# Fitting a nanobody to an Aeromicrobium host attachment protein

The starting design is a nanobody that sits with its three CDR loops against a host attachment protein from Aeromicrobium. All structures and binding effects here are predicted by computer, and none is measured.

Target: MNTGWVLVADSAQARILEYDKHKLEPFKEFVHPESREHGQDLIGNRPNQNQHSMEKTRKGEEHQGLRDEESRKFAKQLSDYLSTAHAQNKFRKIVLVADPRFLGMLRQELSNPVAGCVASSIDKNVVRMNAKELATLVAKG

Starting nanobody: QVQLVESGGGLVQAEGSLRLSCLVSGDDISLYIMGWYRQAPGKQREFVARILLDGSIEYADSVRGRFTISKDNSKKTLYLQMGSLQPEDTAVYYCRLYLFGDYWGQGTQVTVSS

Backbone model:
């Protein structure tokens, strides 16, 4: 009976892993490449040194806002998946592993029942880490 | 609910041996990382040894070669065999179950006299 999951994510991809016969194994992957596409900021690469910093700040904020919007969409997608899985009794506890910014967005999107299942959070961007390395990381907790 | 009870501590002479036990009730121990930690007076709690879910074992450098961690799933018990004990090993020893929860025992005192 496997009642624990590990979610490792950044703003553009995620994996969910479970323990099967004492080994941590991925079983579900998500991608949201739109978070990366809005990070290419052609306008933000041309600062106007003679303008008020408000316009430069506003353009930077608009591009950051678009990346944040896509990241929040992804966080909501993950949260919806976790809520459905929790209602189906697929896991009892979950460990969240993500960079601090995305972890914050994800925690804001979690339903209360799923938030109550979070056993710990690790604020590291390690989505490329293999399952054995990830198991070691969560063990240091 | 999960409860952890340590036993086997006591007073021992330097170079002596002790075996600590941690009895677990309330859940299946195979679902947790299980470990031993210790705290000497006036110091922070420090890692001693742990068994990961895949059965791999990690030791703190200060105890490697002298201590052996093991478990018995049928008895729901974690063990720490401590050999070649030195006065610096004097501490309260705690067992811990964690990963999908975080549980600590009450601790058992180990005192190593010179």
């Amino acid at each position: 009976m496997n009642t624990g999951w590990v979610l490792v994510a950044d703003s553009a991809q995620a994996r969910i892993l479970e323990y099967d016969k004492h080994k941590l194994e991925p079983f579900k992957e998500f991608v949201h490449p739109e978070s990366r596409e809005h990070g290419q900021d052609l306008i933000g690469n041309r600062p106007n040194q003679n303008q008020h910093s408000m316009e430069k700040t506003r353009k930077g904020e608009e591009h950051q806002g678009l990346r944040d919007e896509e990241s929040r969409k992804f966080a909501k997608q993950l949260s919806d998946y976790l809520s459905t899985a929790h209602a189906q009794n697929k896991f009892r506890k979950i460990v969240l592993v993500a960079d601090p910014r995305f972890l914050g967005m994800l925690r804001q999107e979690l339903s209360n029942p799923v938030a109550g299942c979070v056993a710990s959070s690790i604020d590291k961007n390690v989505v490329r880490m293999n399952a054995k390395e990830l198991a070691t990381l969560v063990a240091k907790g | 609910q999960v409860q952890l009870v340590e036993s086997g501590g006591g007073l021992v002479q330097a170079e002596g041996s002790l075996r600590l036990s941690c009895l677990v009730s309330g859940d299946d121990i195979s679902l947790y990382i299980m470990g031993w930690y210790r705290q000497a007076p006036g110091k922070q709690r420090e890692f001693v040894a742990r068994i990961l879910l895949d059965g791999s074992i990690e030791y703190a450098d200060s105890v490697r070669g002298r201590f052996t961690i093991s478990k018995d799933n049928s008895k729901k018990t974690l063990y720490l065999q401590m050999g070649s004990l030195q006065p610096e090993d004097t501490a309260v020893y705690y067992c811990r179950l964690y990963l999908f929860g975080d549980y600590w025992g009450q601790g058992t005192q180990v005192t190593v006299s010179s």

Numbering runs sequentially along each chain, without an antibody scheme. The binder's CDR3 lies across the target's strands and reaches a helix at Val138 and Ala139. CDR2 meets the target's His22 loop, while CDR1 touches both Arg92 and the helix. Each step mutates the best binder so far, called the template.

## The strand face and the His22 loop

Does F100Y gain or lose affinity? The binder's Phe100, in CDR3, rests on the target's Gly4, Trp5, Val6, Tyr19, Lys93 and Val95. The variant is predicted to lose a great deal, and no reliable pose emerges. The added hydroxyl may be costly to bury on this largely nonpolar patch.

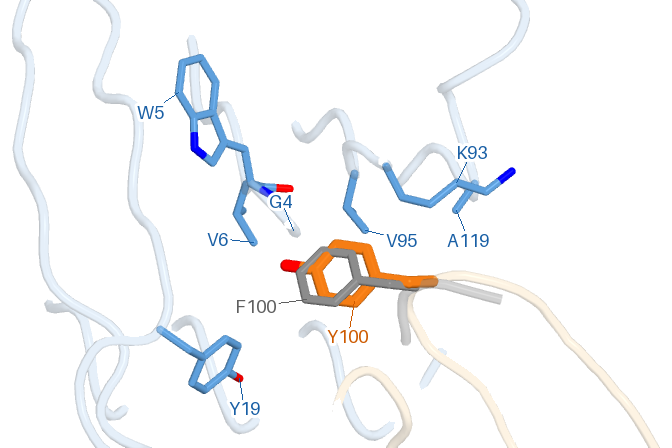
F100Y beside target Gly4, Tyr19 and Val95, with the old side chain gray, the new one orange and target residues blue. Here and below, any dashes link polar atoms that lie close in one sampled model; the text goes by what most predictions agree on, which may be fewer bonds.

How does D54Y compare with the template? Asp54, in CDR2, shares a backbone-to-backbone hydrogen bond with the target's His22. The variant probably underperforms, and its placement is uncertain. Tyrosine keeps the same backbone atoms, so its bulk or the lost charge may be responsible.

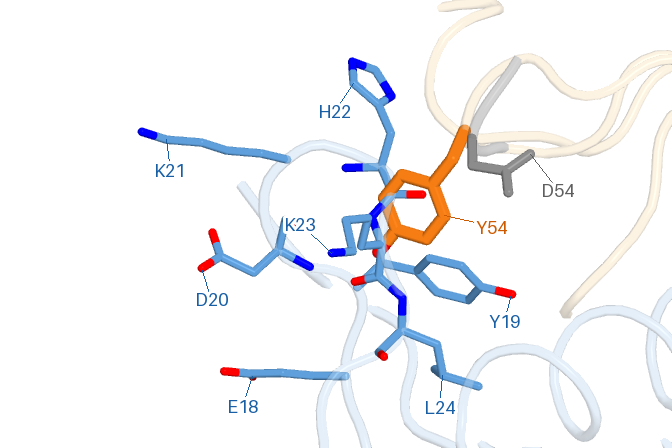
D54Y laid onto the earlier pose, near target Lys21, His22 and Lys23.

## The helix and the CDR1 edge

If we make I33R and R50P, do we lose affinity? Ile33 in CDR1 leans on the target's Ala139, and Arg50 in CDR2 grazes Ala139 and Lys140. Yes, predicted affinity falls sharply, with no convincing pose. Arginine brings charge to a nonpolar contact and proline could distort the binder's backbone, so either might be at fault.

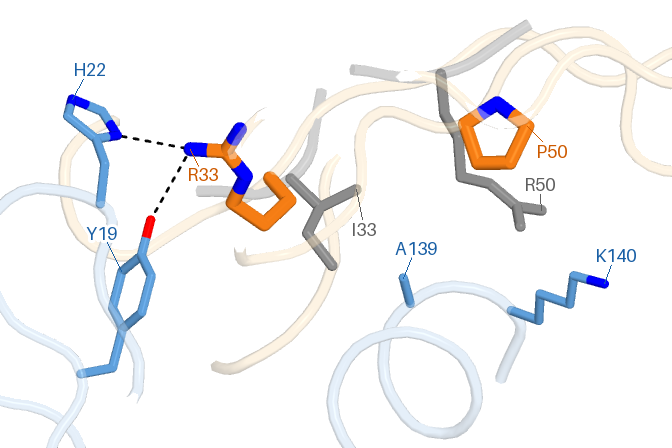
I33R and R50P near target Ala139 and Lys140.

Are D27Y and L53F tolerated? Asp27 in CDR1 forms a salt bridge with the target's Arg92, while Leu53 in CDR2 touches Tyr19 and makes a backbone hydrogen bond to His22. No, the predicted loss is large and the binding mode unclear. Two new rings may crowd the interface, though their effects cannot be separated.

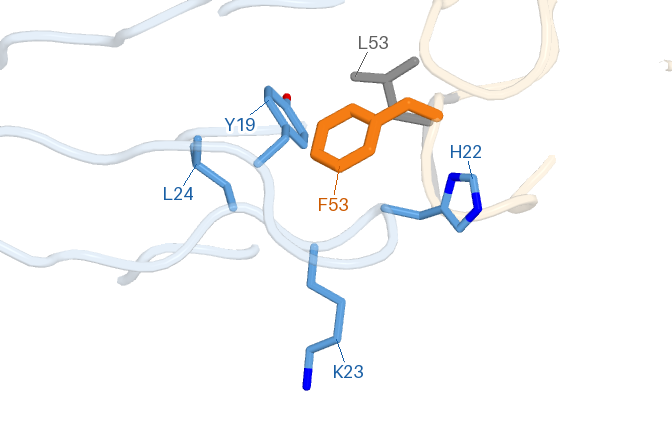
L53F laid onto the earlier pose, near target Tyr19 and His22.

Does pairing D27S with L31F gain or lose affinity? The first removes that salt bridge, and the second replaces a CDR1 leucine that only brushes the target's Met1. The pair gains predicted affinity and becomes the template. Ser27 makes no lasting contact, but Phe31 lies against the target's Asn2 and Thr3, and the binder's Arg50 and Leu99 pick up Ala139 and Val95, respectively. The extra packing plausibly outweighs the lost charge pair.

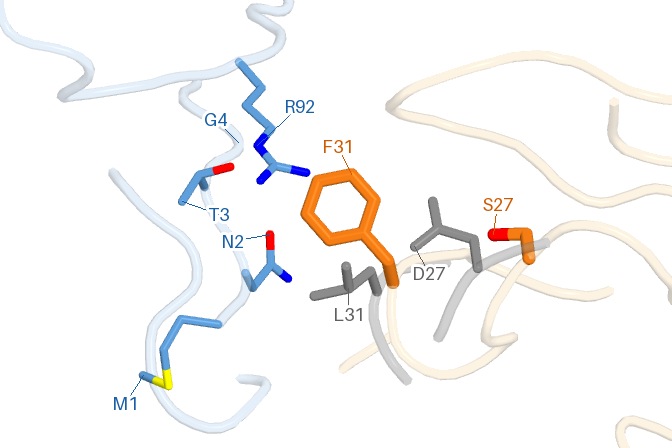
L31F and D27S near target Asn2, Thr3 and Arg92.

## CDR3 and the Arg92 corner

How do Y98F and G101M, both in CDR3, measure up? Tyr98 presses on the target's Ala139 and hydrogen-bonds to its backbone, while Gly101 skims Ala119. The variant probably falls far short of the template, and it finds no dependable pose. Losing the tyrosine hydroxyl could break the bond, or methionine could crowd a spot that suits glycine.

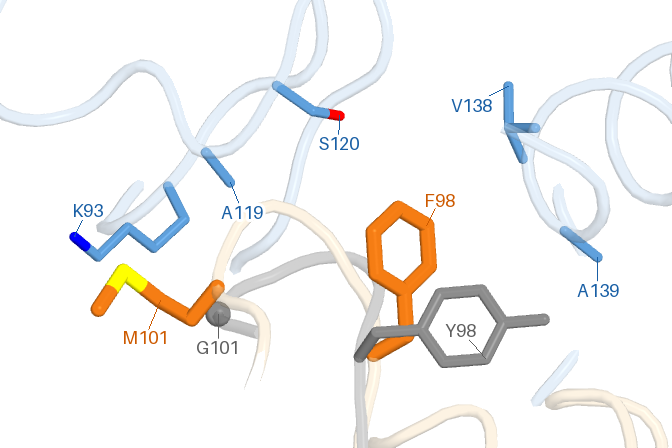
Y98F and G101M laid onto the earlier pose, near target Ala119 and Ala139.

Do we lose affinity with S27D and M34A? Neither Ser27 nor Met34, both in CDR1, holds a steady contact with the target. No, we are predicted to gain it, and both mutations carry forward. Asp27 restores the bridge to the target's Arg92, and Phe31 now also reaches Arg92 and Lys93, though the binder's Arg50 lets go of Lys140. The bridge is the obvious explanation, but Ala34, still out of contact, could help indirectly.

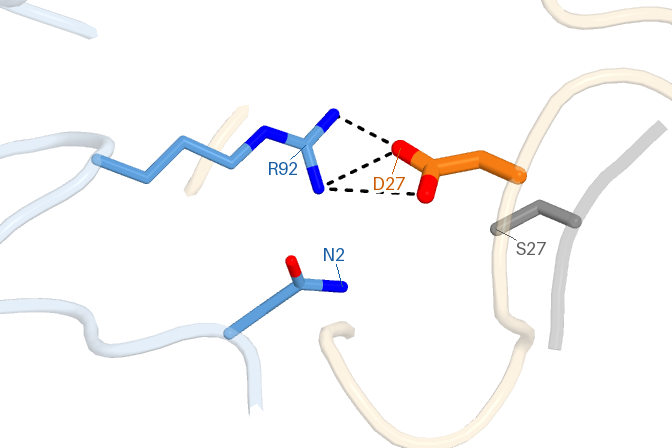
S27D beside target Asn2 and Arg92.

Can the binder tolerate F31Q and F100L? Phe31 covers the target's Asn2, Thr3, Gly4, Arg92 and Lys93, next to Phe100 on the strands. No, modelled affinity drops steeply and the pose becomes unreliable. Both mutations remove a flat ring, which probably leaves this shared surface poorly covered.

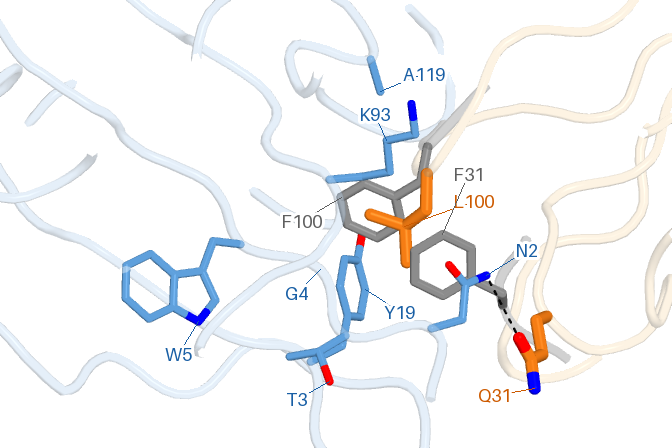
F100L and F31Q near target Asn2, Gly4, Tyr19 and Lys93.

Does F100G alone raise or lower affinity? Phe100 currently contacts the target's Gly4, Trp5, Tyr19, Lys93 and Val95. Predicted affinity is much lower, with no settled pose. Glycine removes the whole side chain and loosens the loop, so this single change suggests that the ring is an anchor.

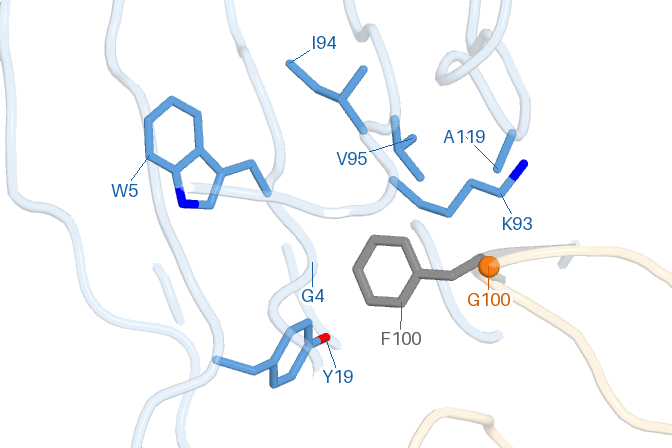
F100G laid onto the earlier pose, over target Gly4, Tyr19 and Val95.

How does F31D with D54Y fare against the template? Phe31 spans the target's N-terminal residues, Arg92 and Lys93, and Asp54 touches His22 while bonding to its backbone. The variant probably does far worse, and cannot be placed with confidence. D54Y was already unfavorable alone, and an aspartate at 31 may not replace the ring's packing, even beside positive charges.

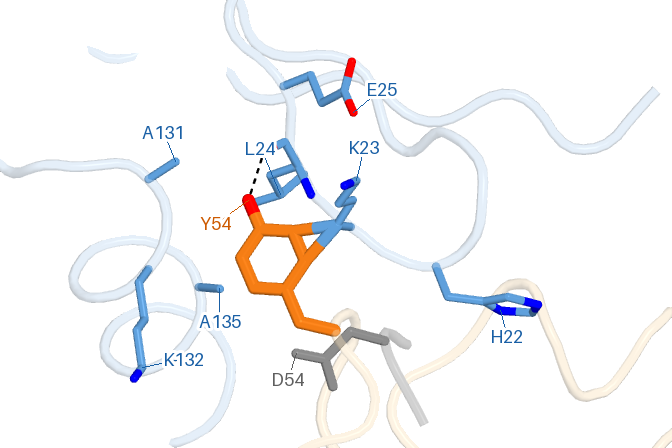
D54Y near target His22, Lys132 and Ala135.

## Between the strands and the helix

If we make L52A and L99F, does affinity fall? Leu52 in CDR2 hardly reaches the target's Ala139, while Leu99 in CDR3 sits against Tyr19, Val95 and Val138. No, it is predicted to rise, and this becomes the template. Phe99 trades Tyr19 for Val6, while Ala52 stays at the fringe. The binder's Ser30 and Leu53 gain backbone hydrogen bonds to Tyr19, and Gly55 takes over Asp54's bond to His22. The ring may fill the valine cluster better, although the smaller Ala52 could also let CDR2 settle.

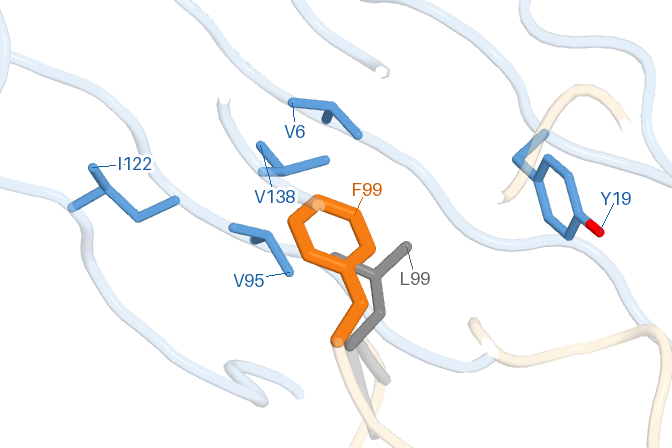
L99F among target Val6, Val95 and Val138.

Is R96Q tolerated? Arg96, at the base of CDR3, has only a glancing contact with the target's Gly141. No, the computed loss is large, and no credible pose remains. So faint a contact does not explain this, though the arginine might support the loop or attract the target's C-terminal carboxylate.

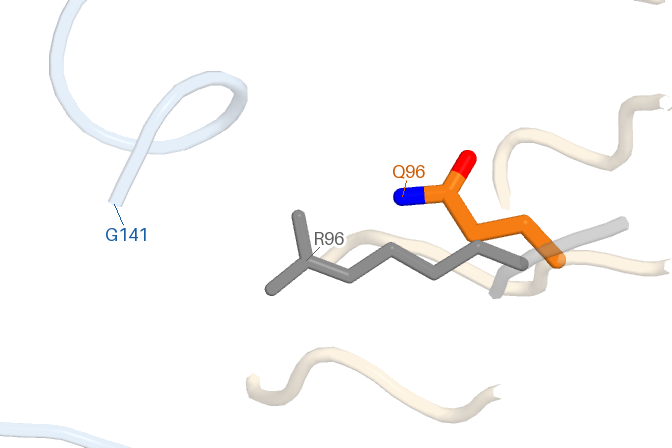
R96Q beside target Gly141.

Do F31T and F100Y together gain or lose affinity? The two phenylalanines lie side by side, both touching the target's Gly4 and Lys93. The pair is expected to lose heavily, and its docking is uncertain. F100Y hurt on its own earlier, and threonine probably covers too little of the surface under Phe31.

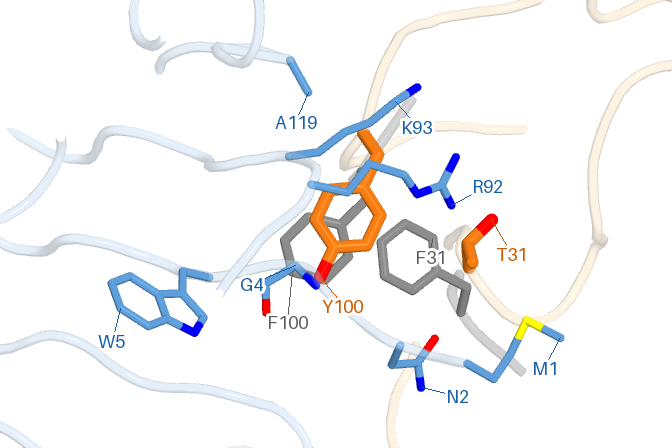
F100Y and F31T near target Asn2, Gly4, Arg92 and Lys93.

## The helix face and the valine cluster

How does A52I compare with the template? Ala52 makes only faint contact with the target's His22 and Ala139. The variant probably outperforms it, and we carry it forward. Ile52 settles on the helix at Ala135 and Ala139. The binder's Tyr32 gains a hydrogen bond to Arg92, while Leu53 loses its bond to Tyr19. Since the original leucine hardly reached this helix, isoleucine's branching near the backbone may matter as much as its size.

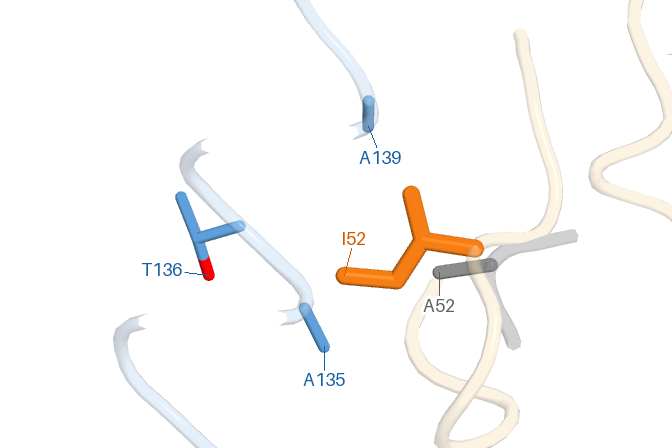
A52I against target Ala135, Thr136 and Ala139.

Do D54H and F100Y cost us affinity? Asp54 now rests on the target's Ala135, and Phe100 on Gly4, Val6, Tyr19, Lys93 and Val95. Yes, predicted affinity falls, although this variant keeps a defined pose. His54 touches Ala139 and bonds to the Ala135 backbone, while Tyr100 stays on the strands and bonds to the Trp5 backbone. However, the binder's Ile33 slips from Val138 and Ala139 toward Lys140, and Arg50 loses a hydrogen bond to Ala139. Tyrosine can evidently fit, but the pair seems to disturb the grip on the helix.

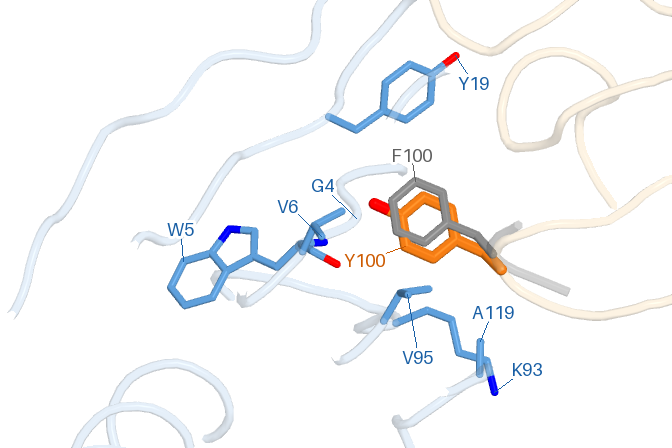
F100Y over target Trp5, Tyr19 and Val95.

Is F99M tolerated without loss? Phe99 contacts the target's Val6, Val95 and Val138, with a backbone hydrogen bond to Ser120. No, affinity is predicted to decline. Met99 keeps only Val95 and Val138, and the binder's Tyr32 loses its bond to Arg92. Like leucine before it, methionine misses Val6, which suggests that a rigid ring spans the cluster better.

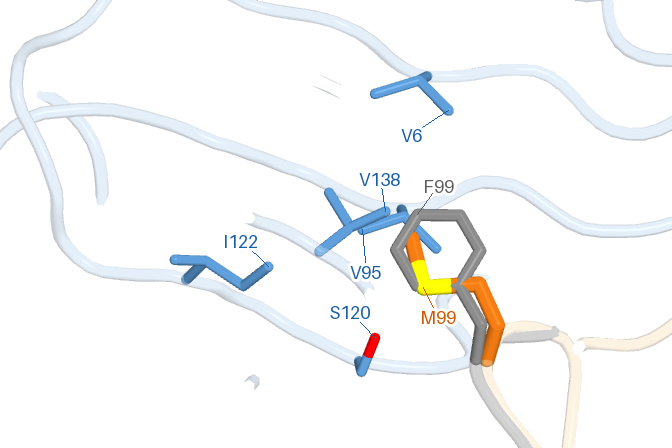
F99M among target Val6, Val95 and Val138.

## What the target wants

The best design is the template made by A52I. It differs from the start by L31F, M34A, L52I and L99F, and is predicted to bind far better, with a confidently modelled interface.

Final nanobody: QVQLVESGGGLVQAEGSLRLSCLVSGDDISFYIAGWYRQAPGKQREFVARIILDGSIEYADSVRGRFTISKDNSKKTLYLQMGSLQPEDTAVYYCRLYFFGDYWGQGTQVTVSS

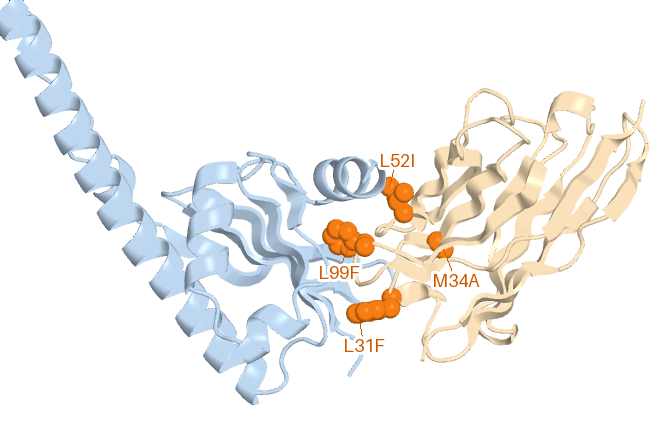
The final complex, with the target pale blue, the binder pale orange and the side chains that differ from the start as orange spheres.

The predictions favor phenylalanine at three binder positions: 100 on the target's strands, 99 in the valine cluster, and 31 between the N-terminus and Lys93. The target's helix suits compact, nonpolar isoleucines at binder positions 33 and 52, with Arg50 and Tyr98 bonding to the Ala139 backbone. At the edges, the binder's Asp27 and Tyr32 hold Arg92, and the CDR2 backbone holds His22.

They disfavor tyrosine or glycine at 100, methionine at 99, tyrosine at 54 and glutamine in place of Arg96. Small or polar residues at 31 also look risky, though that evidence, like the case for positions 27, 33, 50 and 98, comes only from paired mutations.